The target is a protein adenylyltransferase from Thermoactinomycetaceae, and the sequence used here may be a single domain of it. The binder is a nanobody (VHH) set against a site made of helices and loops, mostly in the target's C-terminal part.

Target sequence: MTSKRLVQLMESPILGHFDLLHLQRIHWYLFQDVYEWAGQLRTETISKPPTVFCLPYFLRPQAERIFAELRSERYLTGLDAESFSDRAAYYLAEINMLHPFREGNGRAQREFIRCLGLNTGYEIDWYALDADAMLEAMIESAHRSRAKLVRMIQISLANEKPNAELIRFYRRN

Starting nanobody: DVQLQASGGGSVQAGGSLRLSCVASQNIFNFYGIGWYRQVPGSQRERVALIHGTKIVYAGSVEGRFTISRDNAKNSIYLQMNNLKPEDSAVYYCRAVLNRIYWGQGTQVTVSS

Folding the sequences together gives this model.
């Protein structure tokens, strides 16, 4: 069910304002057939040792901080491929530490970042990446360095420069 | 810095084959991603094939006809292109990711009908 919904999003992504609500709508769409709480913020403390994620009380204020920063960077528009990859890795890592759902955070956050890429004219192809290498990069981004995550995004880009057709078709405004 | 030298382009009739080669200036064992891109005039480069770890992906337009491979001993990356079509005509570039993105110079492929 979720893999079918991911395929549907590849053709018709959920457009939004790149805020917490947008991330919640993506999660709801992906998991509506799996979890009754799809799209809802968790109320539990969660961890994947040694990583401890954002405490539930702080989810909304931390989300607001992350997404206000994204807005102040004009949603990463106007960047070259290497700069885009660096900043996209930063936000993917920040959202990963937020971890706002009980389950399904990885797929929701990757789809959110893919939508952000489309808005900037960059097509991120998560399917092109070795799954074990991507997992390692995500873990390392939490504890050591985002360098591998930056390389993962660089590898995943299907285009060298912003694609005007993607911007025309997917940019909200 | 990594330098990439692409070669093997040329002119061929539709249905023919070509093998592109890309030689790196250093050991490619530790490269995170290696691939081939192509560009027609007026367009930007598009991805044709990519190796990342154990994952290999192809553009839909070339799947089943093109094969990417690597030879670590020769620091080389290859693109075997079979059953070539006029729409495959482009400048082909190899691309590598290590600490940043590196591009080779292009090699022209021209497929006549």
């Amino acid at each position: 069910m979720t893999s079918k919904r991911l395929v549907q999003l590849m053709e018709s992504p959920i457009l939004g304002h790149f805020d917490l609500l947008h991330l919640q709508r993506i999660h709801w769409y992906l998991f509506q057939d799996v979890y009754e709480w799809a799209g809802q913020l968790r109320t539990e403390t969660i961890s994947k040792p040694p990583t401890v994620f954002c405490l539930p009380y702080f989810l909304r204020p931390q989300a607001e901080r992350i997404f206000a920063e994204l807005r102040s960077e004009r949603y990463l528009t106007g960047l070259d491929a290497e700069s885009f990859s660096d900043r996209a890795a930063y936000y993917l890592a920040e959202i990963n530490m937020l971890h706002p759902f009980r389950e399904g955070n990885g797929r929701a956050q990757r789809e959110f970042i893919r939508c952000l890429g489309l808005n900037t004219g960059y097509e991120i192809d998560w399917y092109a990446l070795d799954a074990d290498a991507m997992l390692e990069a995500m873990i390392e981004s939490a504890h050591r360095s985002r360098a591998k995550l930056v390389r993962m995004i660089q590898i995943s880009l299907a285009n060298e420069k912003p694609n005007a057709e993607l911007i025309r078709f997917y940019r909200r405004n | 810095d990594v330098q990439l030298q692409a070669s093997g382009g040329g002119s061929v009739q539709a249905g023919g084959s070509l093998r592109l080669s890309c030689v790196a200036s250093q050991n490619i064992f530790n490269f995170y991603g290696i691939g081939w891109y192509r560009q027609v005039p007026g367009s930007q480069r598009e991805r044709v094939a990519l190796i990342h770890g154990t994952k290999i992906v192809y553009a839909g337009s070339v799947e089943g006809r093109f094969t990417i491979s690597r030879d670590n001993a020769k620091n080389s990356i290859y693109l075997q292109m079979n059953n070539l079509k006029p729409e495959d005509s482009a400048v082909y570039y190899c691309r590598a990711v290590l600490n940043r993105i590196y591009w080779g110079q292009g090699t022209q492929v021209t497929v006549s009908s």

Numbering runs sequentially along each chain and follows no antibody scheme. Every complex described here is a model, and every binding outcome is a prediction drawn from such models rather than a measurement.

At the start, the nanobody's L50, H52 and V97 gather around target I155, with binder Y32 against target R151. CDR2 lies along target residues Y127 to D130, and CDR3 reaches target E82. The framework also takes part, meeting target D125 and the loop from L157 to P162. Each mutant is made from the incumbent, the best design so far, and compared with it.

## Mutant 1: L98K

L98K, in CDR3, ranks far worse than the starting design. The leucine only grazes target R151, yet with lysine the nanobody has no reliably modeled pose. So faint a contact does not explain so large a drop, and the substitution is discarded.

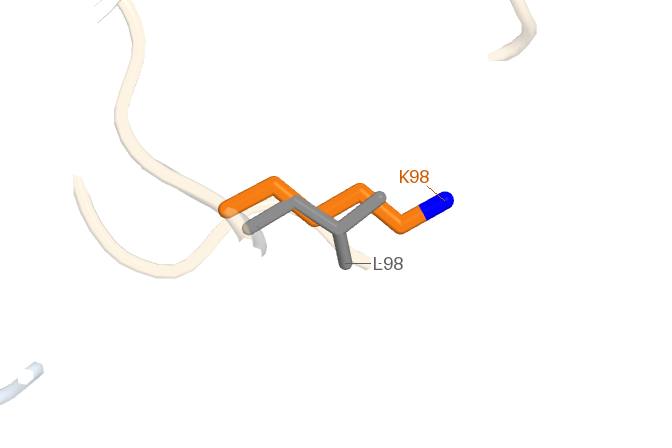
Close-up of L98K, with the old side chain in gray and the new one in orange; target residues are blue in these close-ups, but none is near enough to appear here. In every panel, a dashed line is a polar contact in that particular model; the description keeps to bonds found in a majority of the models.

## Mutant 2: V57S

The CDR2 substitution V57S is disfavored by the calculation. Valine rests against target Y127 and A128, whereas the serine mutant cannot be placed with confidence. A smaller, polar side chain plausibly gives up nonpolar contact that helps seat this version of the nanobody. The starting design remains the incumbent.

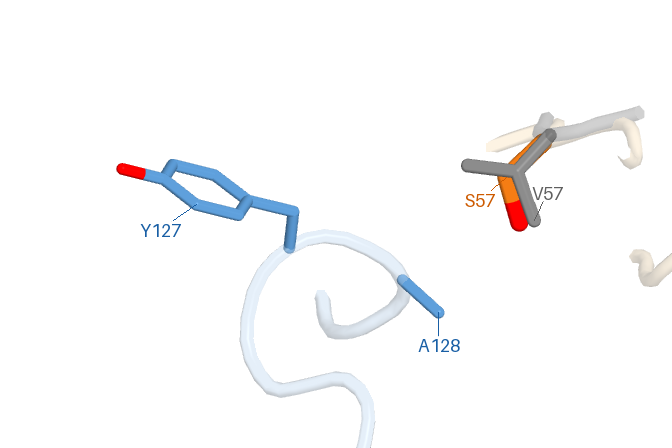
V57S beside target Y127 and A128.

## Mutant 3: R100L

R100L, in CDR3, is far inferior by the score and is not kept. Arginine forms a salt bridge with target E82, which leucine cannot do, and no dependable pose emerges for the mutant. The likely reading is that this charge pair helps hold CDR3 on the target.

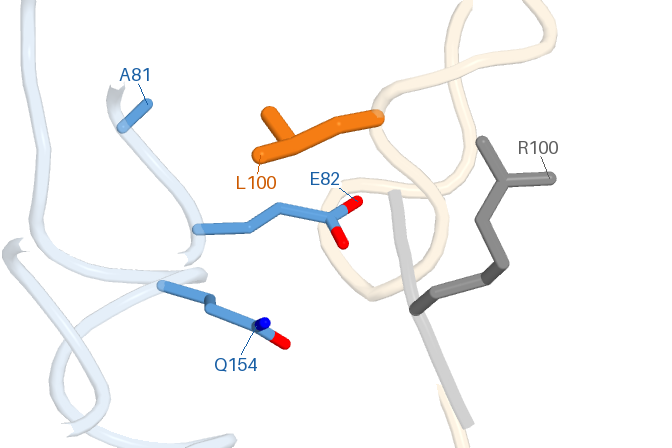
R100L, laid onto the incumbent's pose, with target A81, E82 and Q154.

## Mutant 4: Y32D + L50E + H52S

Together, Y32D + L50E + H52S rank worse, leaving the incumbent in place. In CDR1, Y32 lies against target R151 and hydrogen-bonds to it. In CDR2, L50 touches target I155, while H52 fits against target L129, D130, M152 and I155 and hydrogen-bonds to the D130 backbone.

The mutant's placement is uncertain, so its new contacts cannot be read. Adding charge and removing bulk around a largely nonpolar patch may be costly, but no single substitution can be blamed.

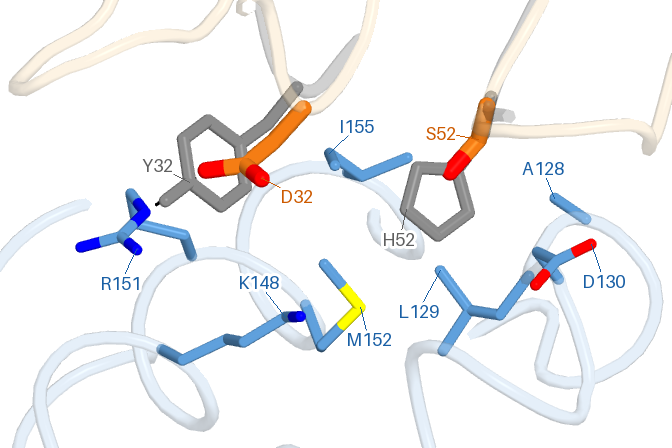
H52S and Y32D amid target residues that include L129, D130, R151, M152 and I155.

## Mutant 5: I101V

With I101V, in CDR3, the ranking is essentially unchanged. Isoleucine contacts target E82 and Q154, and its backbone hydrogen-bonds to E82. Valine, one carbon smaller, keeps only the Q154 contact. The salt bridges from binder R45 to target E160 and from binder R100 to target E82 also disappear. These losses would suggest a penalty, so the contacts do not account for the tie. The incumbent keeps I101.

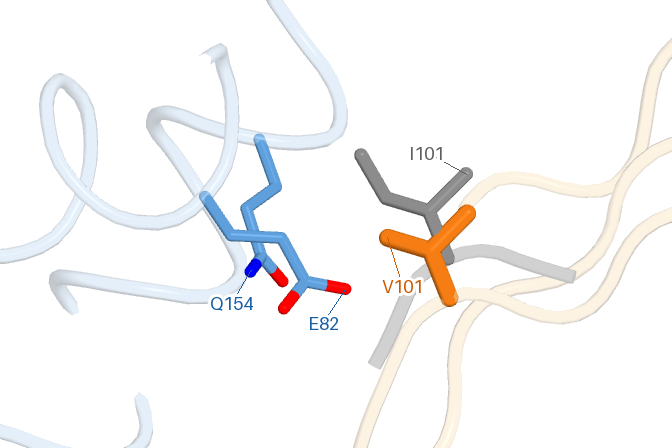
I101V next to target E82 and Q154.

## Mutant 6: L98S

The calculation strongly disfavors L98S. Leucine makes only glancing contact with target R151, but serine, like lysine before it, leaves the complex without a trustworthy pose. In the starting sequence, leucine may support the shape of CDR3, although the interface contacts cannot establish this. Nothing is carried forward.

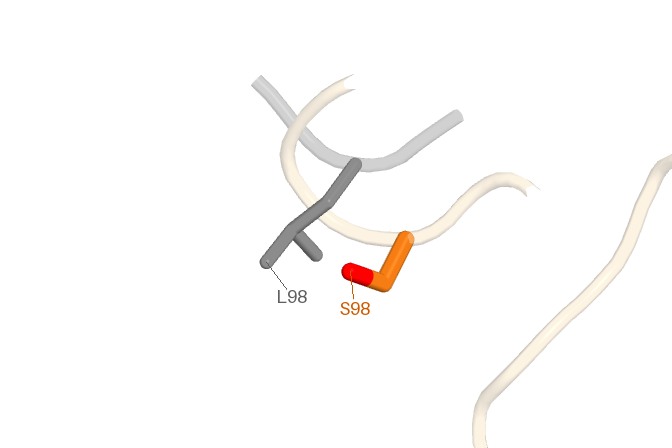
L98S, with no target residue close enough to be drawn.

## Mutant 7: G33R

G33R, in CDR1, ranks far worse and is set aside. The glycine sits just within reach of target I155, and the arginine mutant finds no well-defined position on the target. Glycine has no side chain, so one inference is that a long, charged residue simply lacks room here.

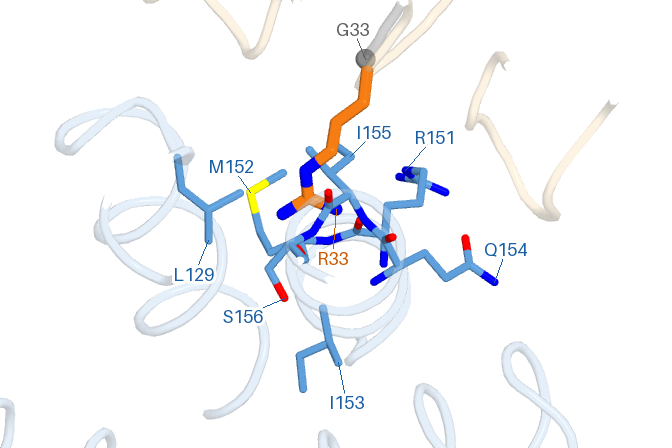
G33R, laid onto the incumbent's pose, with target L129 and the stretch from R151 to S156.

## Mutant 8: G53K

G53K, in CDR2, ranks better and becomes the incumbent. Where glycine scarcely reaches target D130, lysine lies against it. Elsewhere, binder R47 gains contact with target A158, including a hydrogen bond between their backbones, and the backbone of binder N99 gains a hydrogen bond to target R151.

A positive side chain suits the neighborhood of an aspartate, but no salt bridge is modeled. The benefit may come from the added contact surface and the adjustments elsewhere.

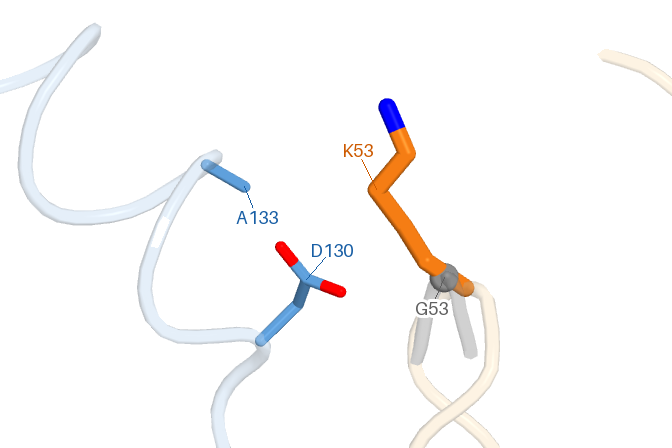
G53K alongside target D130 and A133.

## Mutant 9: G33D

Made on the G53K incumbent, G33D is far inferior by the score. Glycine's light touch on target I155 gives way to a complex with no reliable arrangement. Since both a positive and a negative residue fare badly, crowding or a need for glycine's backbone freedom is a likelier cause than the sign of the charge. G33 stays.

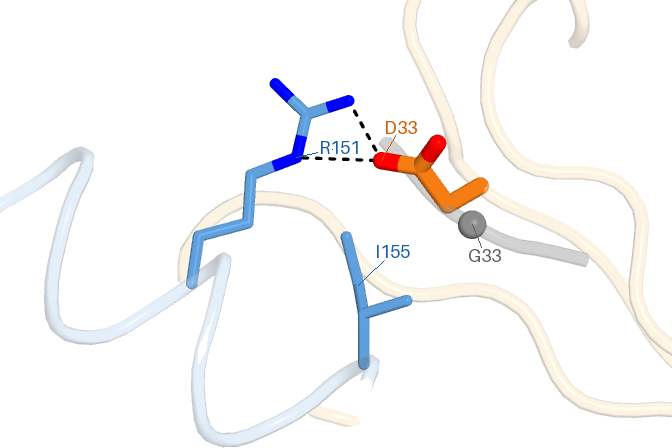
G33D near target R151 and I155.

## Mutant 10: G33E + V97N + R100S

The combination G33E + V97N + R100S is heavily disfavored by the calculation, and the incumbent stands. Before the change, binder G33 skims target I155, V97 nestles against target R151, Q154 and I155, and R100 pairs with target E82. Afterward, the nanobody cannot be confidently positioned.

Each substitution is a suspect: the first adds bulk at the glycine, the second makes a nonpolar contact polar, and the third removes a paired charge. Their shares cannot be separated.

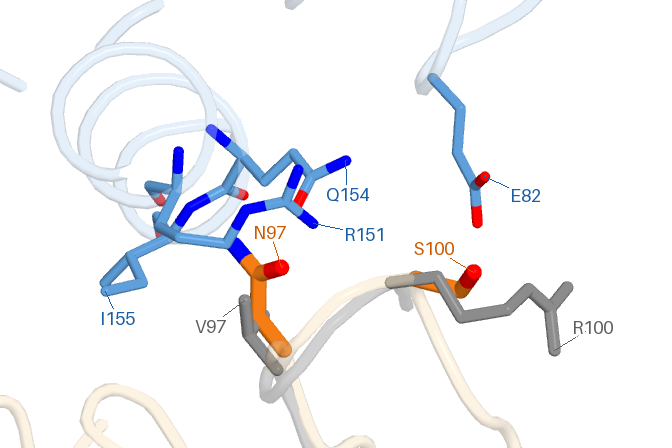
V97N and R100S, laid onto the incumbent's pose, with target E82, R151, Q154 and I155.

## Mutant 11: K55F

K55F, in CDR2, ranks far worse than the incumbent. Lysine runs along target Y127, A128 and L129 and hydrogen-bonds to the Y127 backbone. The phenylalanine mutant yields no convincing pose. Its rigid ring cannot donate a hydrogen bond and probably follows this surface less well than a flexible chain does. K55 is retained.

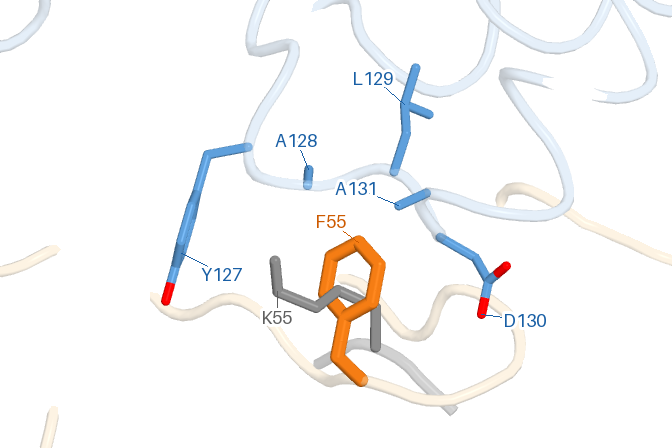
K55F, laid onto the incumbent's pose, beside target residues Y127 to A131.

## Mutant 12: Y32E

The CDR1 substitution Y32E is favored by the calculation. In the incumbent, tyrosine leans on target R151 and I155. Glutamate forms a salt bridge with R151 and touches target M152 and I155, while the backbone hydrogen bond from binder N99 to R151 is lost.

The new charge pair appears to outweigh that loss. Mutant 4 also puts an acid here, but it is the shorter aspartate and comes with two other substitutions, so the results need not conflict. The incumbent now carries Y32E + G53K.

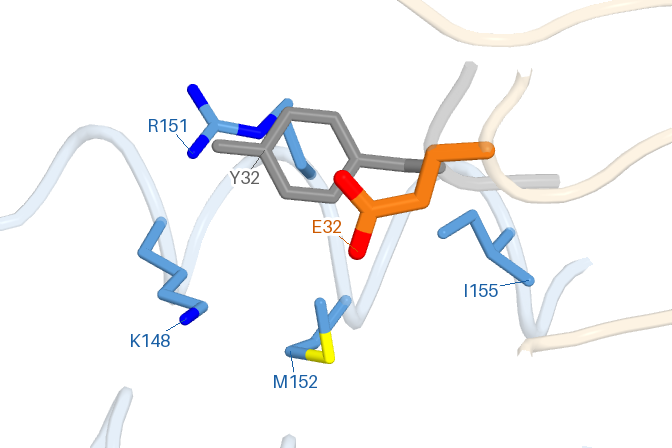
Y32E with target K148, R151, M152 and I155.

## Mutant 13: F31L + V57S + L98K

F31L + V57S + L98K is superior by the score, and all three substitutions join the incumbent. Position 31, in CDR1, has no persistent target contact as either residue. Binder S57 only brushes target A128, where valine lay against Y127 and A128. Binder K98 stays as marginal to target R151 as leucine was, and binder K55 loses its contact with target L129.

These contacts do not explain the gain. V57S and L98K each rank below the starting design when tried alone, so their effects seem to depend on the surrounding sequence. F31L is never isolated, and the background now includes Y32E and G53K, so the credit goes only to the combination.

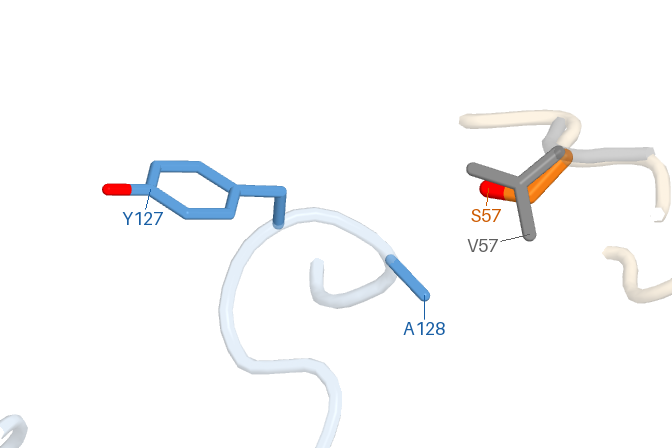
The V57S substitution of this mutant, with target Y127 and A128.

## Mutant 14: S57A + V97D + R100K

S57A + V97D + R100K ranks far worse and is dropped. Binder A57 settles against target A128, T54 gains a hydrogen bond to target D130, and K55 gains contact with target A128 and L129. In CDR3, however, D97 keeps target I155 but loses R151 and Q154, and K100 gives up the salt bridge to target E82 for a faint contact with R151.

The losses extend further. Binder E32 no longer pairs with target R151, and binder Y37 and Q44 lose hydrogen bonds to the target backbone at L157 and P162, respectively. An aspartate against nonpolar I155 may unsettle the interface, and lysine may not reproduce arginine's reach, but neither change is tested alone.

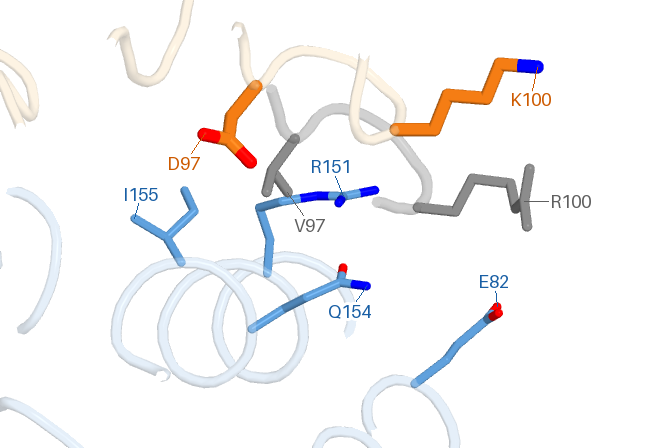
V97D and R100K with target E82, R151, Q154 and I155.

## Mutant 15: G33W

By the score, G33W is far inferior to the incumbent, which stays. Glycine lies at the fringe of target I155, and with tryptophan the model settles on no credible pose. Basic, acidic and aromatic replacements now share this result, consistent with a position that has little space or needs glycine's backbone geometry.

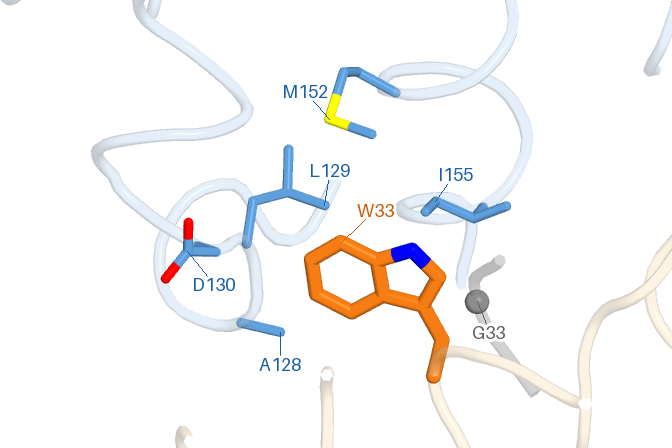
G33W among target A128, L129, D130, M152 and I155.

## Mutant 16: K53H

K53H ranks about level with the incumbent. Lysine at this stage contacts target D130 and A133, while histidine keeps only D130. Histidine is mostly uncharged at neutral pH, so the tie suggests that reaching D130 matters more than carrying a full positive charge. The incumbent retains K53.

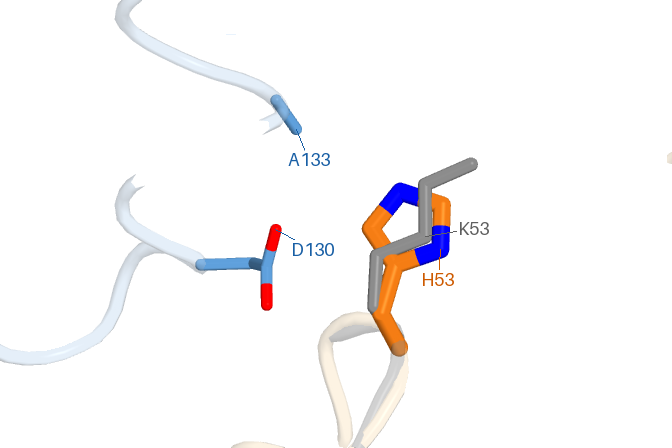
K53H beside target D130 and A133.

## The final design

The best design overall is mutant 13, which carries F31L + Y32E + G53K + V57S + L98K. It ranks far better than the start, and its interface is predicted with confidence.

Final sequence: DVQLQASGGGSVQAGGSLRLSCVASQNIFNLEGIGWYRQVPGSQRERVALIHKTKISYAGSVEGRFTISRDNAKNSIYLQMNNLKPEDSAVYYCRAVKNRIYWGQGTQVTVSS

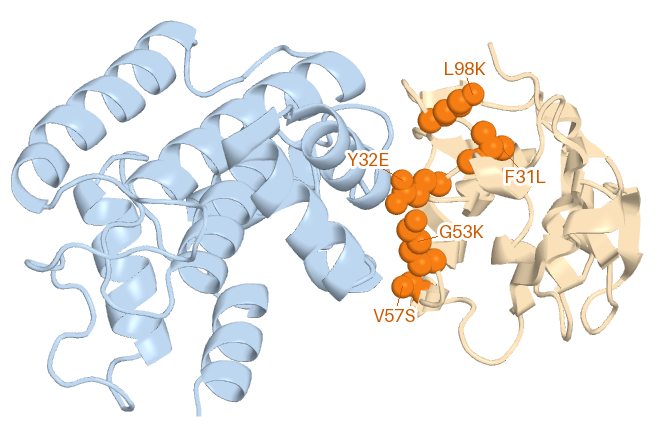
The whole final complex, with the target in pale blue, the binder in pale orange and the side chains that differ from the start as orange spheres.

## What this target wants from a binder

The predictions favor a closely fitted center around target I155, supplied by the binder's nonpolar L50 and V97 and by H52, whose ring also reaches target L129 and M152. Around it they favor complementary charges: glutamate at binder position 32 for target R151, and arginine at 100 for target E82. In CDR2, they prefer a side chain at 53 that reaches target D130, either lysine or histidine, and a flexible hydrogen-bond donor such as lysine at 55 for the backbone of target Y127.

The framework carries much of the remaining modeled interface. Binder R45 and R47 form salt bridges with target E160 and D125, respectively, and binder W103 rests on E160. Binder Y37 and Q44, along with R95 in CDR3, hydrogen-bond to the target backbone. None of these positions is varied, so their tolerance is unknown.

The predictions argue against replacing binder G33, putting phenylalanine at 55 or removing the arginine at 100. Polar or acidic replacements at 50 and 97, and serine at 52, also look unfavorable, though that evidence comes only from combinations. Positions 57 and 98 accept serine and lysine in the final sequence but not singly in the starting one, so substitutions there are best judged in the design that will carry them.